Scientist: This site mixes oily and aromatic side chains with acids and bases, so a binder has to cover nonpolar surface without cutting charges off from water and leaving them unpaired. The target is a TPM domain-containing protein from Sphingobacterium, possibly just one domain of it, and the binder is a 65-residue minibinder.

The target sequence is: MALNSEEQEKIVHAINVAENETSGEIRVVVENHCPDEVHDRATHYFSKLGMHKTTLKNGVLIYIALEDHKFSIIGDKGIHQRVESDFWNSTKDLMVAEFRVDRIVEGLVKGIEHAGKQLAKFFPREHDDINELPNDIVFGDR

The starting binder is: MKRVFALNQPGYAYFYFPGPGEELSEKNTKELIKLFEKYPEEFKKNNSKEEFEFLKKWYEEKKKQ

A model of the two together, with the target as the first chain:
């Protein structure tokens, strides 16, 4: 399963929209298959992409394995220290509703934009904020 | 069964979704069993009471198989 250029542009656009609302940094990793447990794989990419290097520790990784039907949302400790355990539930529910009917791009777009609104409550975008991480989609080798 | 099973932690979440009209795959089932055994208090703490009881019952049924 592959995302075409239009689909990729929709996802990147959603990231840009979300980051206009929050100082939090959002990245998306897409693979077809997850070779490990999903939490280990997502943590691997979080470290590999340097997402721990944000000033406020407010990086968010959305990882999805399209053909293995699993995904993860990982926030850094700046988020972990401020939120309740159910913080990602509403974002998850929006994403899963689309994923269950094989609308992967819509699920990612809705999830990304909702995550941005959730983050804005704790990490609002300031006028002079600098984007600390790239916004492009990362594709795994699998 | 069409429920997504989750391990939520503050700032972290891990979710499984079956394909359309399917139950979880055998691979995802084994992985979720392993995570539930590894993090039982996190599943209890981070899910609603209803979701946790469903997952716990699901887990017990899968262990009998």
């Amino acid at each position: 399963m592959a995302l075409n250029s239009e689909e990729q542009e929709k996802i990147v656009h959603a990231i840009n929209v979300a980051e206009n609302e929050t100082s939090g940094e959002i990245r998306v990793v897409v693979e077809n298959h997850c070779p490990d447990e999903v939490h280990d794989r997502a943590t691997h990419y979080f470290s590999k992409l340097g997402m721990h290097k944000t000033t406020l520790k407010n990086g968010v990784l959305i990882y999805i394995a399209l053909e293995d039907h699993k995904f993860s949302i990982i926030g850094d400790k700046g988020i972990h220290q401020r939120v309740e355990s159910d913080f990602w539930n509403s974002t998850k529910d929006l994403m899963v509703a689309e994923f269950r009917v094989d609308r992967i791009v819509e699920g990612l777009v809705k999830g990304i934009e909702h995550a941005g609104k959730q983050l804005a409550k704790f990490f609002p975008r300031e006028h002079d904020d600098i984007n600390e991480l790239p916004n492009d989609i990362v594709f795994g080798d699998r | 069964m069409k429920r997504v099973f989750a391990l939520n932690q503050p700032g972290y979440a891990y979710f499984y979704f079956p394909g359309p009209g399917e139950e979880l795959s055998e691979k995802n089932t084994k992985e979720l069993i392993k995570l539930f055994e590894k993090y039982p208090e996190e599943f209890k703490k981070n899910n609603s009471k209803e979701e946790f009881e469903f997952l716990k019952k699901w887990y017990e049924e899968k262990k009998k198989q």

Colleague: The structures and outcomes are all predictions, with no measured affinities behind them. Each round edits the template, meaning the best design so far. We begin with the starting binder, which has no reliable predicted placement on the target.

Scientist: What does Ala13→Leu + Phe15→Asn, in the binder's second strand, do to binding?

Colleague: Predicted binding is reduced. The pair adds bulk at one position and trades an aromatic ring for a polar amide at the other. Neither design docks reliably, so contacts can't explain the loss.

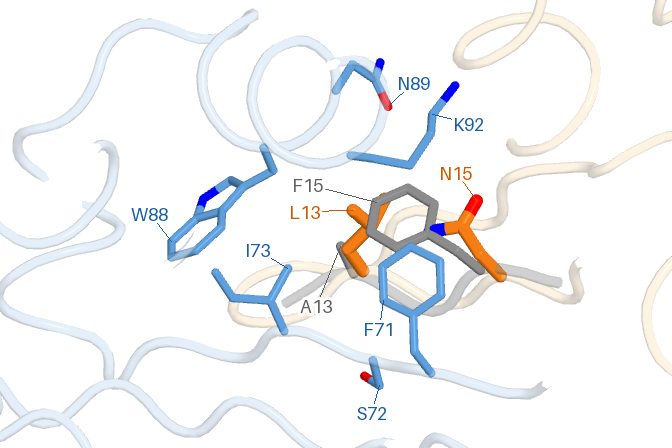
Ala13→Leu + Phe15→Asn near target Phe71, Ile73, Trp88 and Lys92, with old side chains gray, new ones orange and target residues blue. Each close-up shows one of several predicted models, with close polar atoms joined by dashes; the description keeps to bonds found in a majority of the models.

Scientist: Does Lys27→Phe, in the first helix, make it bind better?

Colleague: No, predicted binding stays about the same. Replacing the charge with a ring leaves the placement uncertain, and the template stands.

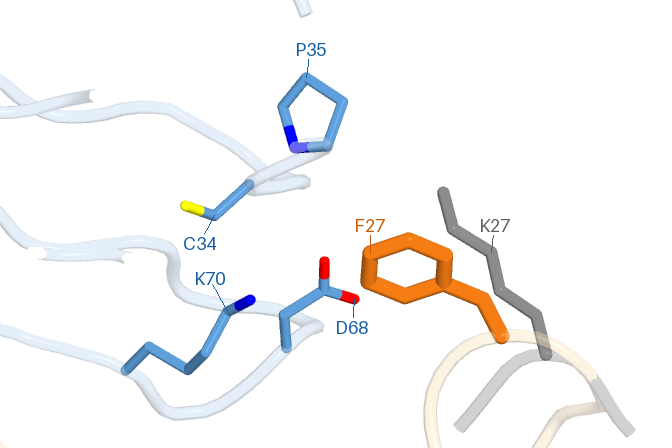
Lys27→Phe near target Cys34, Pro35, Asp68 and Lys70, with the old binder laid onto the new pose.

Scientist: Does binding drop with Glu31→Val, a turn further along?

Colleague: Yes, it is predicted to drop. Valine removes a charge and suits helices poorly, but there are no dependable contacts to tell us whether either matters.

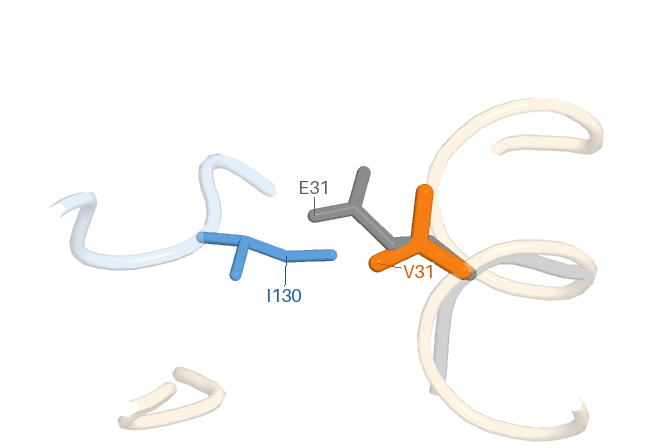
Glu31→Val near target Ile130, with the old binder superimposed on the new pose.

Scientist: How does Glu31→Lys alter the interaction?

Colleague: The modelled interaction is diminished. Lysine suits a helix and reverses the charge, so helix preference alone is unlikely to explain both losses. The binder's position remains unresolved.

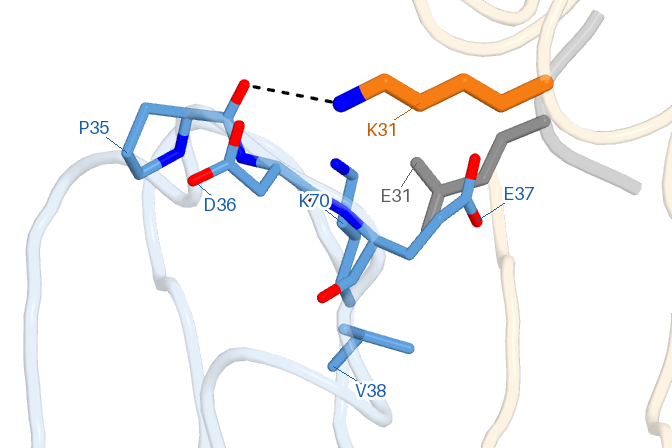
Glu31→Lys beside target Asp36, Glu37, Val38 and Lys70.

Scientist: With Glu31→Tyr + Lys34→Ile, does the binder hold on any differently?

Colleague: Yes, it is expected to lose hold. Two charged residues on that helix become largely nonpolar, again without a trustworthy pose, and their effects can't be separated.

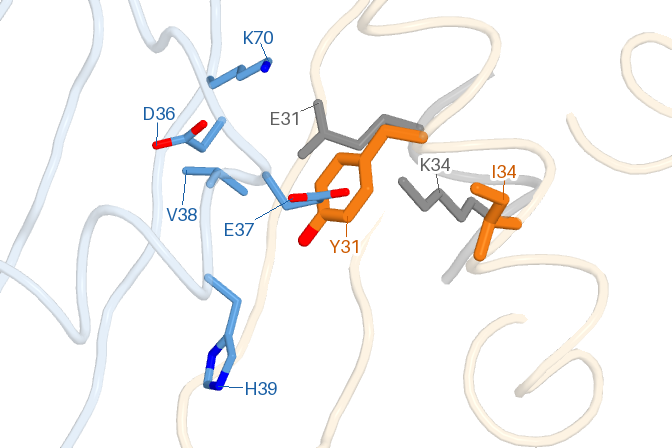
Glu31→Tyr + Lys34→Ile near target Glu37, Val38, His39 and Lys70.

Scientist: Back on the second strand, what follows from Ala13→Arg + Phe15→Leu?

Colleague: Reduced binding, by prediction. A long cation replaces a methyl group and the ring gives way to a smaller side chain. No reliable interface emerges to explain the result, so the starting design is still the template.

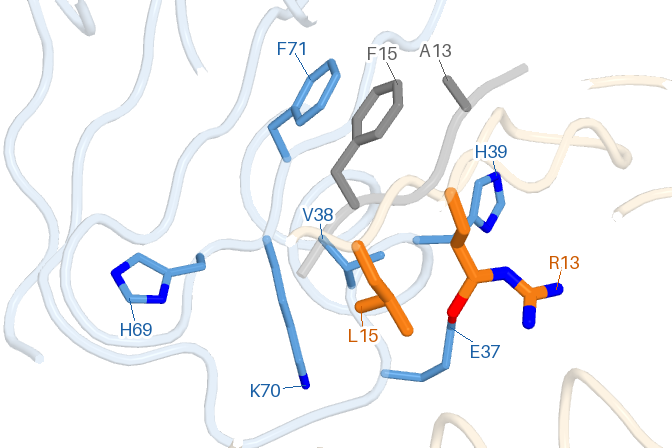
Ala13→Arg + Phe15→Leu near target Val38, His39, Lys70 and Phe71, with the old binder laid onto the new pose.

Scientist: Does Tyr14→Val, between those positions, improve binding?

Colleague: Yes, predicted binding rises sharply, and this becomes the template. The binder now has a well-defined pose, with Val14 resting against target Val38 and His39. Its second strand pairs with the target's strand through backbone hydrogen bonds. Valine is compact and favors strands, so it plausibly fits where tyrosine is too bulky, though Tyr14 has no reliable pose for comparison.

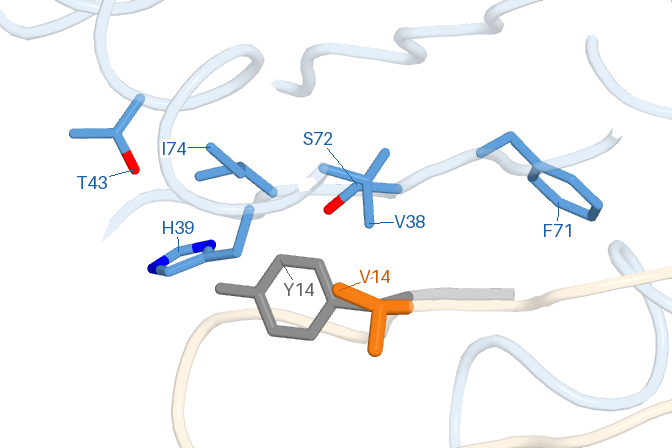
Tyr14→Val among target Val38, His39, Ser72 and Ile74.

Scientist: Does Gly11→Trp, in the loop before that strand, lower binding?

Colleague: Yes, the prediction falls. Trp11 keeps glycine's backbone hydrogen bond to target Gly75 and adds contact with His39 and His80. Elsewhere, binder Gly19 gains a hydrogen bond to target His69, while binder Glu31 loses its bond to the backbone of target Val38. The large ring may shift the binder, or the loop may need glycine's flexibility.

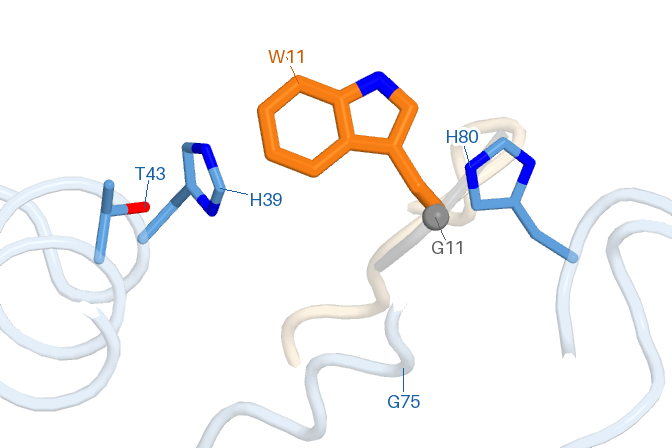
Gly11→Trp near target His39, Gly75 and His80.

Scientist: How does Lys2→Ile, in the N-terminal loop, affect the interaction?

Colleague: It is greatly diminished in the model. Either residue only grazes target Arg100, and the other changes are gains, including a hydrogen bond from binder Asn28 to target Lys70. The contacts don't account for this loss.

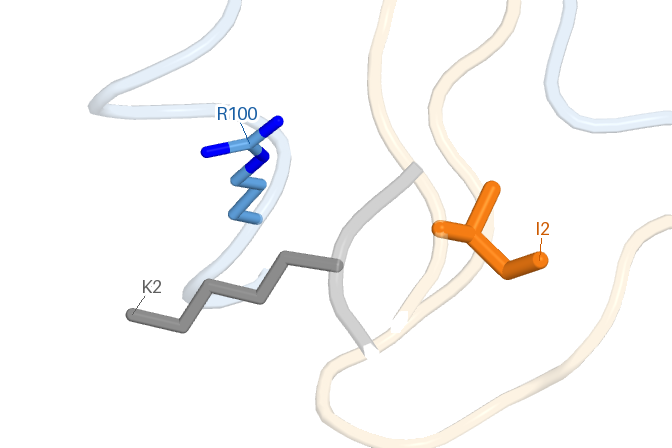
Lys2→Ile beside target Arg100.

Scientist: Does Arg3→Glu + Ala13→Tyr change its hold?

Colleague: Yes, the predicted hold is much weaker. In the loop, Glu3 loses arginine's faint contact with target Arg100. Tyr13 keeps the backbone bonds to target Ser72 and Ile73 and reaches His80 and Trp88. However, binder Asn8 loses its bond to target Asn89, binder Glu31 leaves target Glu37 and Val38, and binder Glu51 comes near the like charge of target Asp93. The binder may be seated differently, but either edit could be responsible.

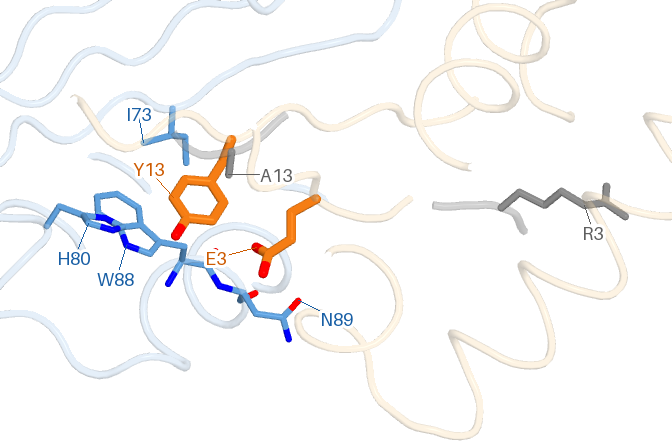
Arg3→Glu + Ala13→Tyr, with target Ile73, His80, Trp88 and Asn89.

Scientist: What is the consequence of Phe15→Tyr, which adds just a hydroxyl?

Colleague: Reduced predicted binding. The residue still bonds to the backbone of target Phe71 and lies against Phe71, Ile73 and Lys92. It gains a hydrogen bond to the backbone of target Trp88, but binder Glu31 again loses its bond to target Val38. Perhaps the new bond doesn't repay the cost of taking a hydroxyl out of water.

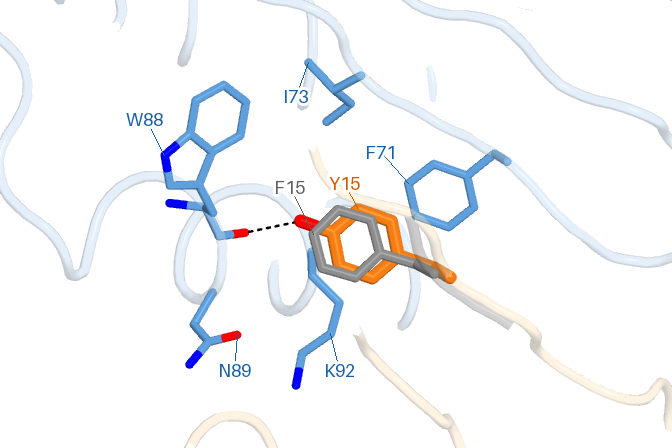
Phe15→Tyr among target Phe71, Ile73, Trp88 and Lys92.

Scientist: Does Gly11→Asp + Glu31→Arg bind better?

Colleague: No, it is predicted to bind far worse, and the pose becomes unreliable. In the template, Gly11 bonds to target Gly75, while Glu31 touches target Glu37, bonds to the Val38 backbone and forms a salt bridge with Lys70. Arginine would face that lysine with a like charge, a plausible penalty, although Asp11 could also be to blame.

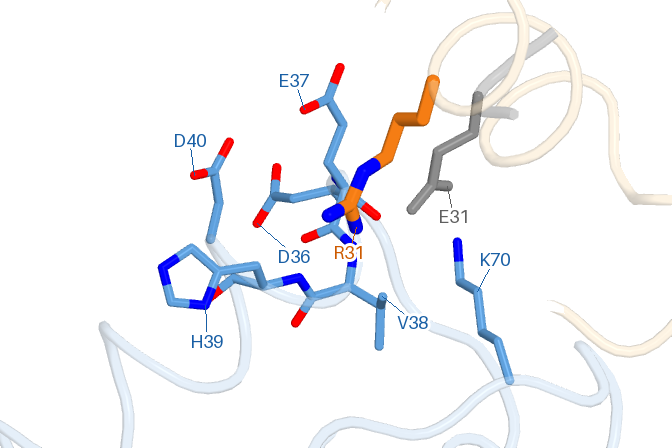
Glu31→Arg near target Glu37, Val38 and Lys70, with the variant laid onto the earlier design's pose.

Scientist: Does binding fall with Glu31→Gln?

Colleague: Yes, computed binding falls. Glutamine still touches target Glu37, but the salt bridge to Lys70 becomes a neutral hydrogen bond, and its backbone partner switches from Val38 to Asp36. The shape hardly changes, which suggests that the negative charge matters. That fits every replacement at this position so far.

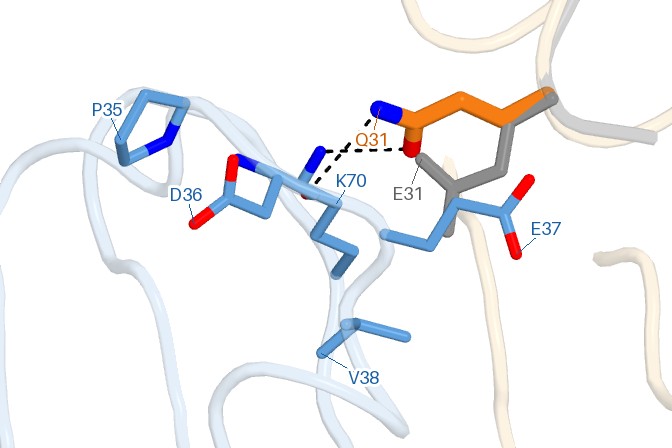
Glu31→Gln near target Asp36, Glu37, Val38 and Lys70.

Scientist: What about the interaction after Gln9→Thr + Tyr16→Phe?

Colleague: It is predicted to weaken. In the first strand, Gln9 only brushes target Ser85, and Thr9 brushes Ser85 and Trp88. In the second, Tyr16 lies against target Val38 and Lys70, whereas Phe16 keeps only Lys70. The lost reach may matter, but neither edit appears alone.

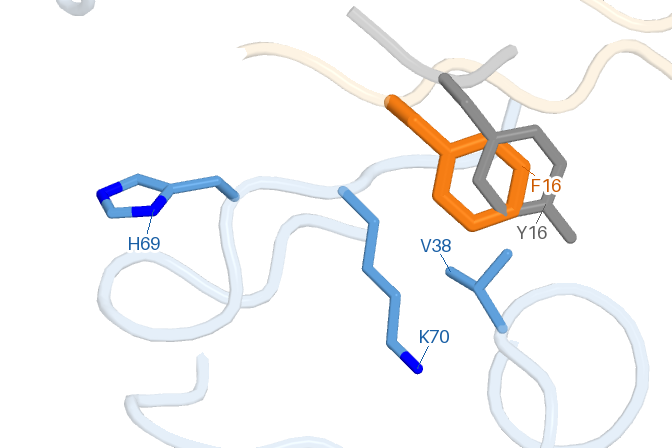
Tyr16→Phe near target Val38, His69 and Lys70.

Scientist: If we swap in Lys34→Arg + Glu51→Asp, does it hold on differently?

Colleague: Yes, it is expected to hold on better, and both edits join Val14 in the template. On the first helix, Lys34 hardly reaches target Glu37, while Arg34 forms a salt bridge with it. Arginine's longer reach and broad charged tip suit a carboxylate. Position 51, in the third helix, has no lasting target contact either way. The bridge is a plausible explanation, though a contribution from Asp51 can't be excluded.

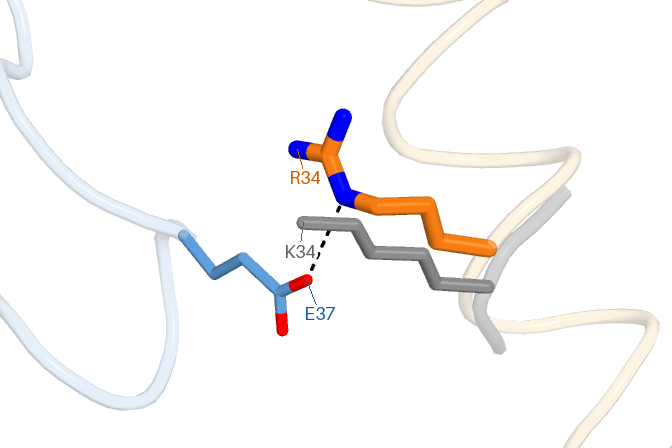
Lys34→Arg beside target Glu37.

Scientist: What does Phe17→Arg, in the second strand, mean for binding?

Colleague: A large predicted reduction. Phe17 nestles among target His69, Lys70, Phe71, Val96 and Phe99. Arginine keeps the backbone bond to His69 and the contact with Phe99, and gains Ile104 and a salt bridge to Asp102, but gives up the rest of that packing. Binder Asn28 also loses its bond to target His69. The salt bridge seems a poor exchange for a ring filling a largely nonpolar hollow.

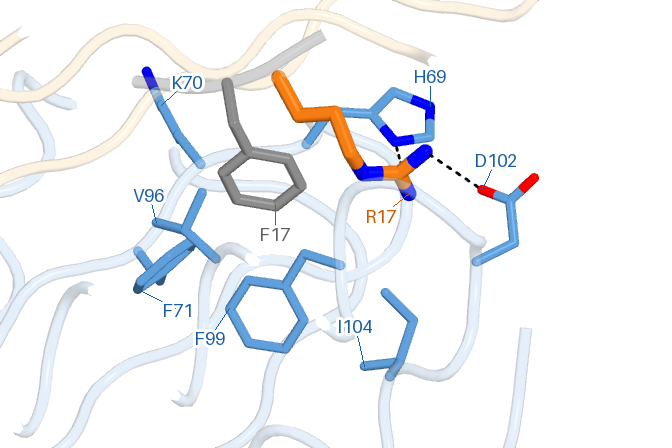
Phe17→Arg among target His69, Phe71, Val96, Phe99, Asp102 and Ile104.

Scientist: Is binding any better with Asn8→Tyr + Phe15→Leu?

Colleague: No, it is modelled as worse. In the first strand, Tyr8 keeps a hydrogen bond to target Asn89, leaves Ser85, lies against Trp88 and Lys92, and bonds to the Trp88 backbone. Leu15 keeps target Phe71 and Lys92 but exchanges Ile73 and Trp88 for Val96 and Phe99, and binder Phe17 loses its packing against target Phe71. The aromatic cluster may fit less well, though I can't assign that to one edit.

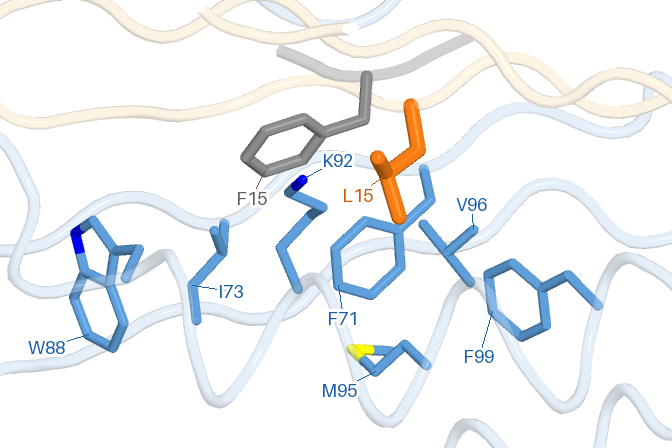
Phe15→Leu among target Phe71, Ile73, Trp88, Lys92, Val96 and Phe99.

Scientist: Does binding drop with Asn28→Asp, on the first helix?

Colleague: Yes, steeply, according to the prediction. Asn28 hydrogen-bonds to the backbone of target Asp68 and His69. Aspartate loses those bonds and gains a salt bridge to Lys70, but sits near the negative Asp68. Binder Lys27 also loses its packing against target Asp68, and binder Tyr16 its contact with target Val38. Asparagine can donate hydrogen bonds and aspartate cannot, which, together with the repulsion, probably explains the drop.

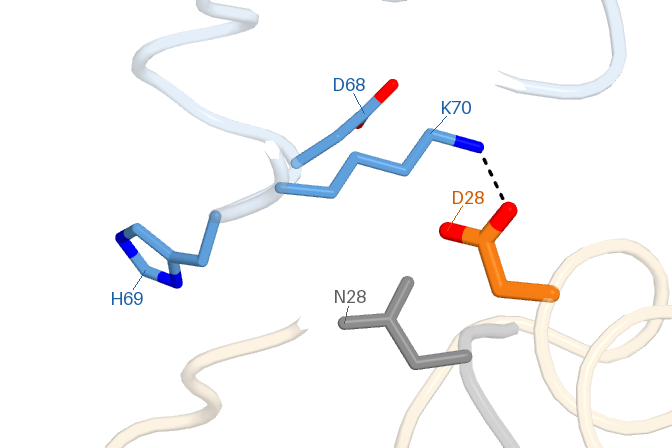
Asn28→Asp beside target Asp68, His69 and Lys70.

Scientist: Which design comes out best overall?

Colleague: The one carrying Tyr14→Val + Lys34→Arg + Glu51→Asp. It is predicted to bind far better than the start, with a confidently modelled interface.

Its sequence is: MKRVFALNQPGYAVFYFPGPGEELSEKNTKELIRLFEKYPEEFKKNNSKEDFEFLKKWYEEKKKQ

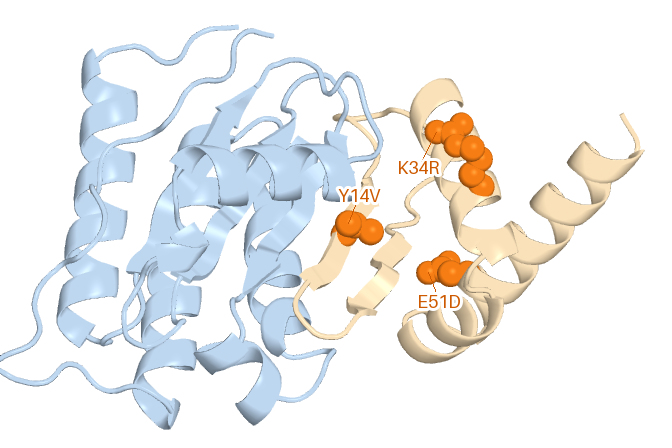
The final complex, with the target pale blue, the binder pale orange and the side chains that differ from the start as orange spheres.

Scientist: So what does this target want from a binder?

Colleague: The predictions favor a strand paired with its own, with binder Gly11, Ala13, Phe15 and Phe17 bonding to the backbone of target Gly75, Ile73, Phe71 and His69. Position 14 does best with compact valine against target Val38 and His39, flanked by Tyr12 and Tyr16. Positions 15 and 17 favor phenylalanine, covering the patch formed by target Phe71, Ile73, Trp88, Val96 and Phe99.

On the binder's helix, they favor a neutral amide at 28 for the backbone of target Asp68 and His69, and an acid at 31 for target Lys70. Arginine at 34 pairs with target Glu37, although its benefit is seen only alongside Asp51.

They argue for keeping Lys2, for reasons the contacts don't show, and against bulk at 11 or 14, a hydroxyl at 15, a cation at 17, an acid at 28, or removing the charge at 31. On this target, a new hydrogen bond or salt bridge often comes with weaker predicted binding, so weigh each against the contacts it displaces.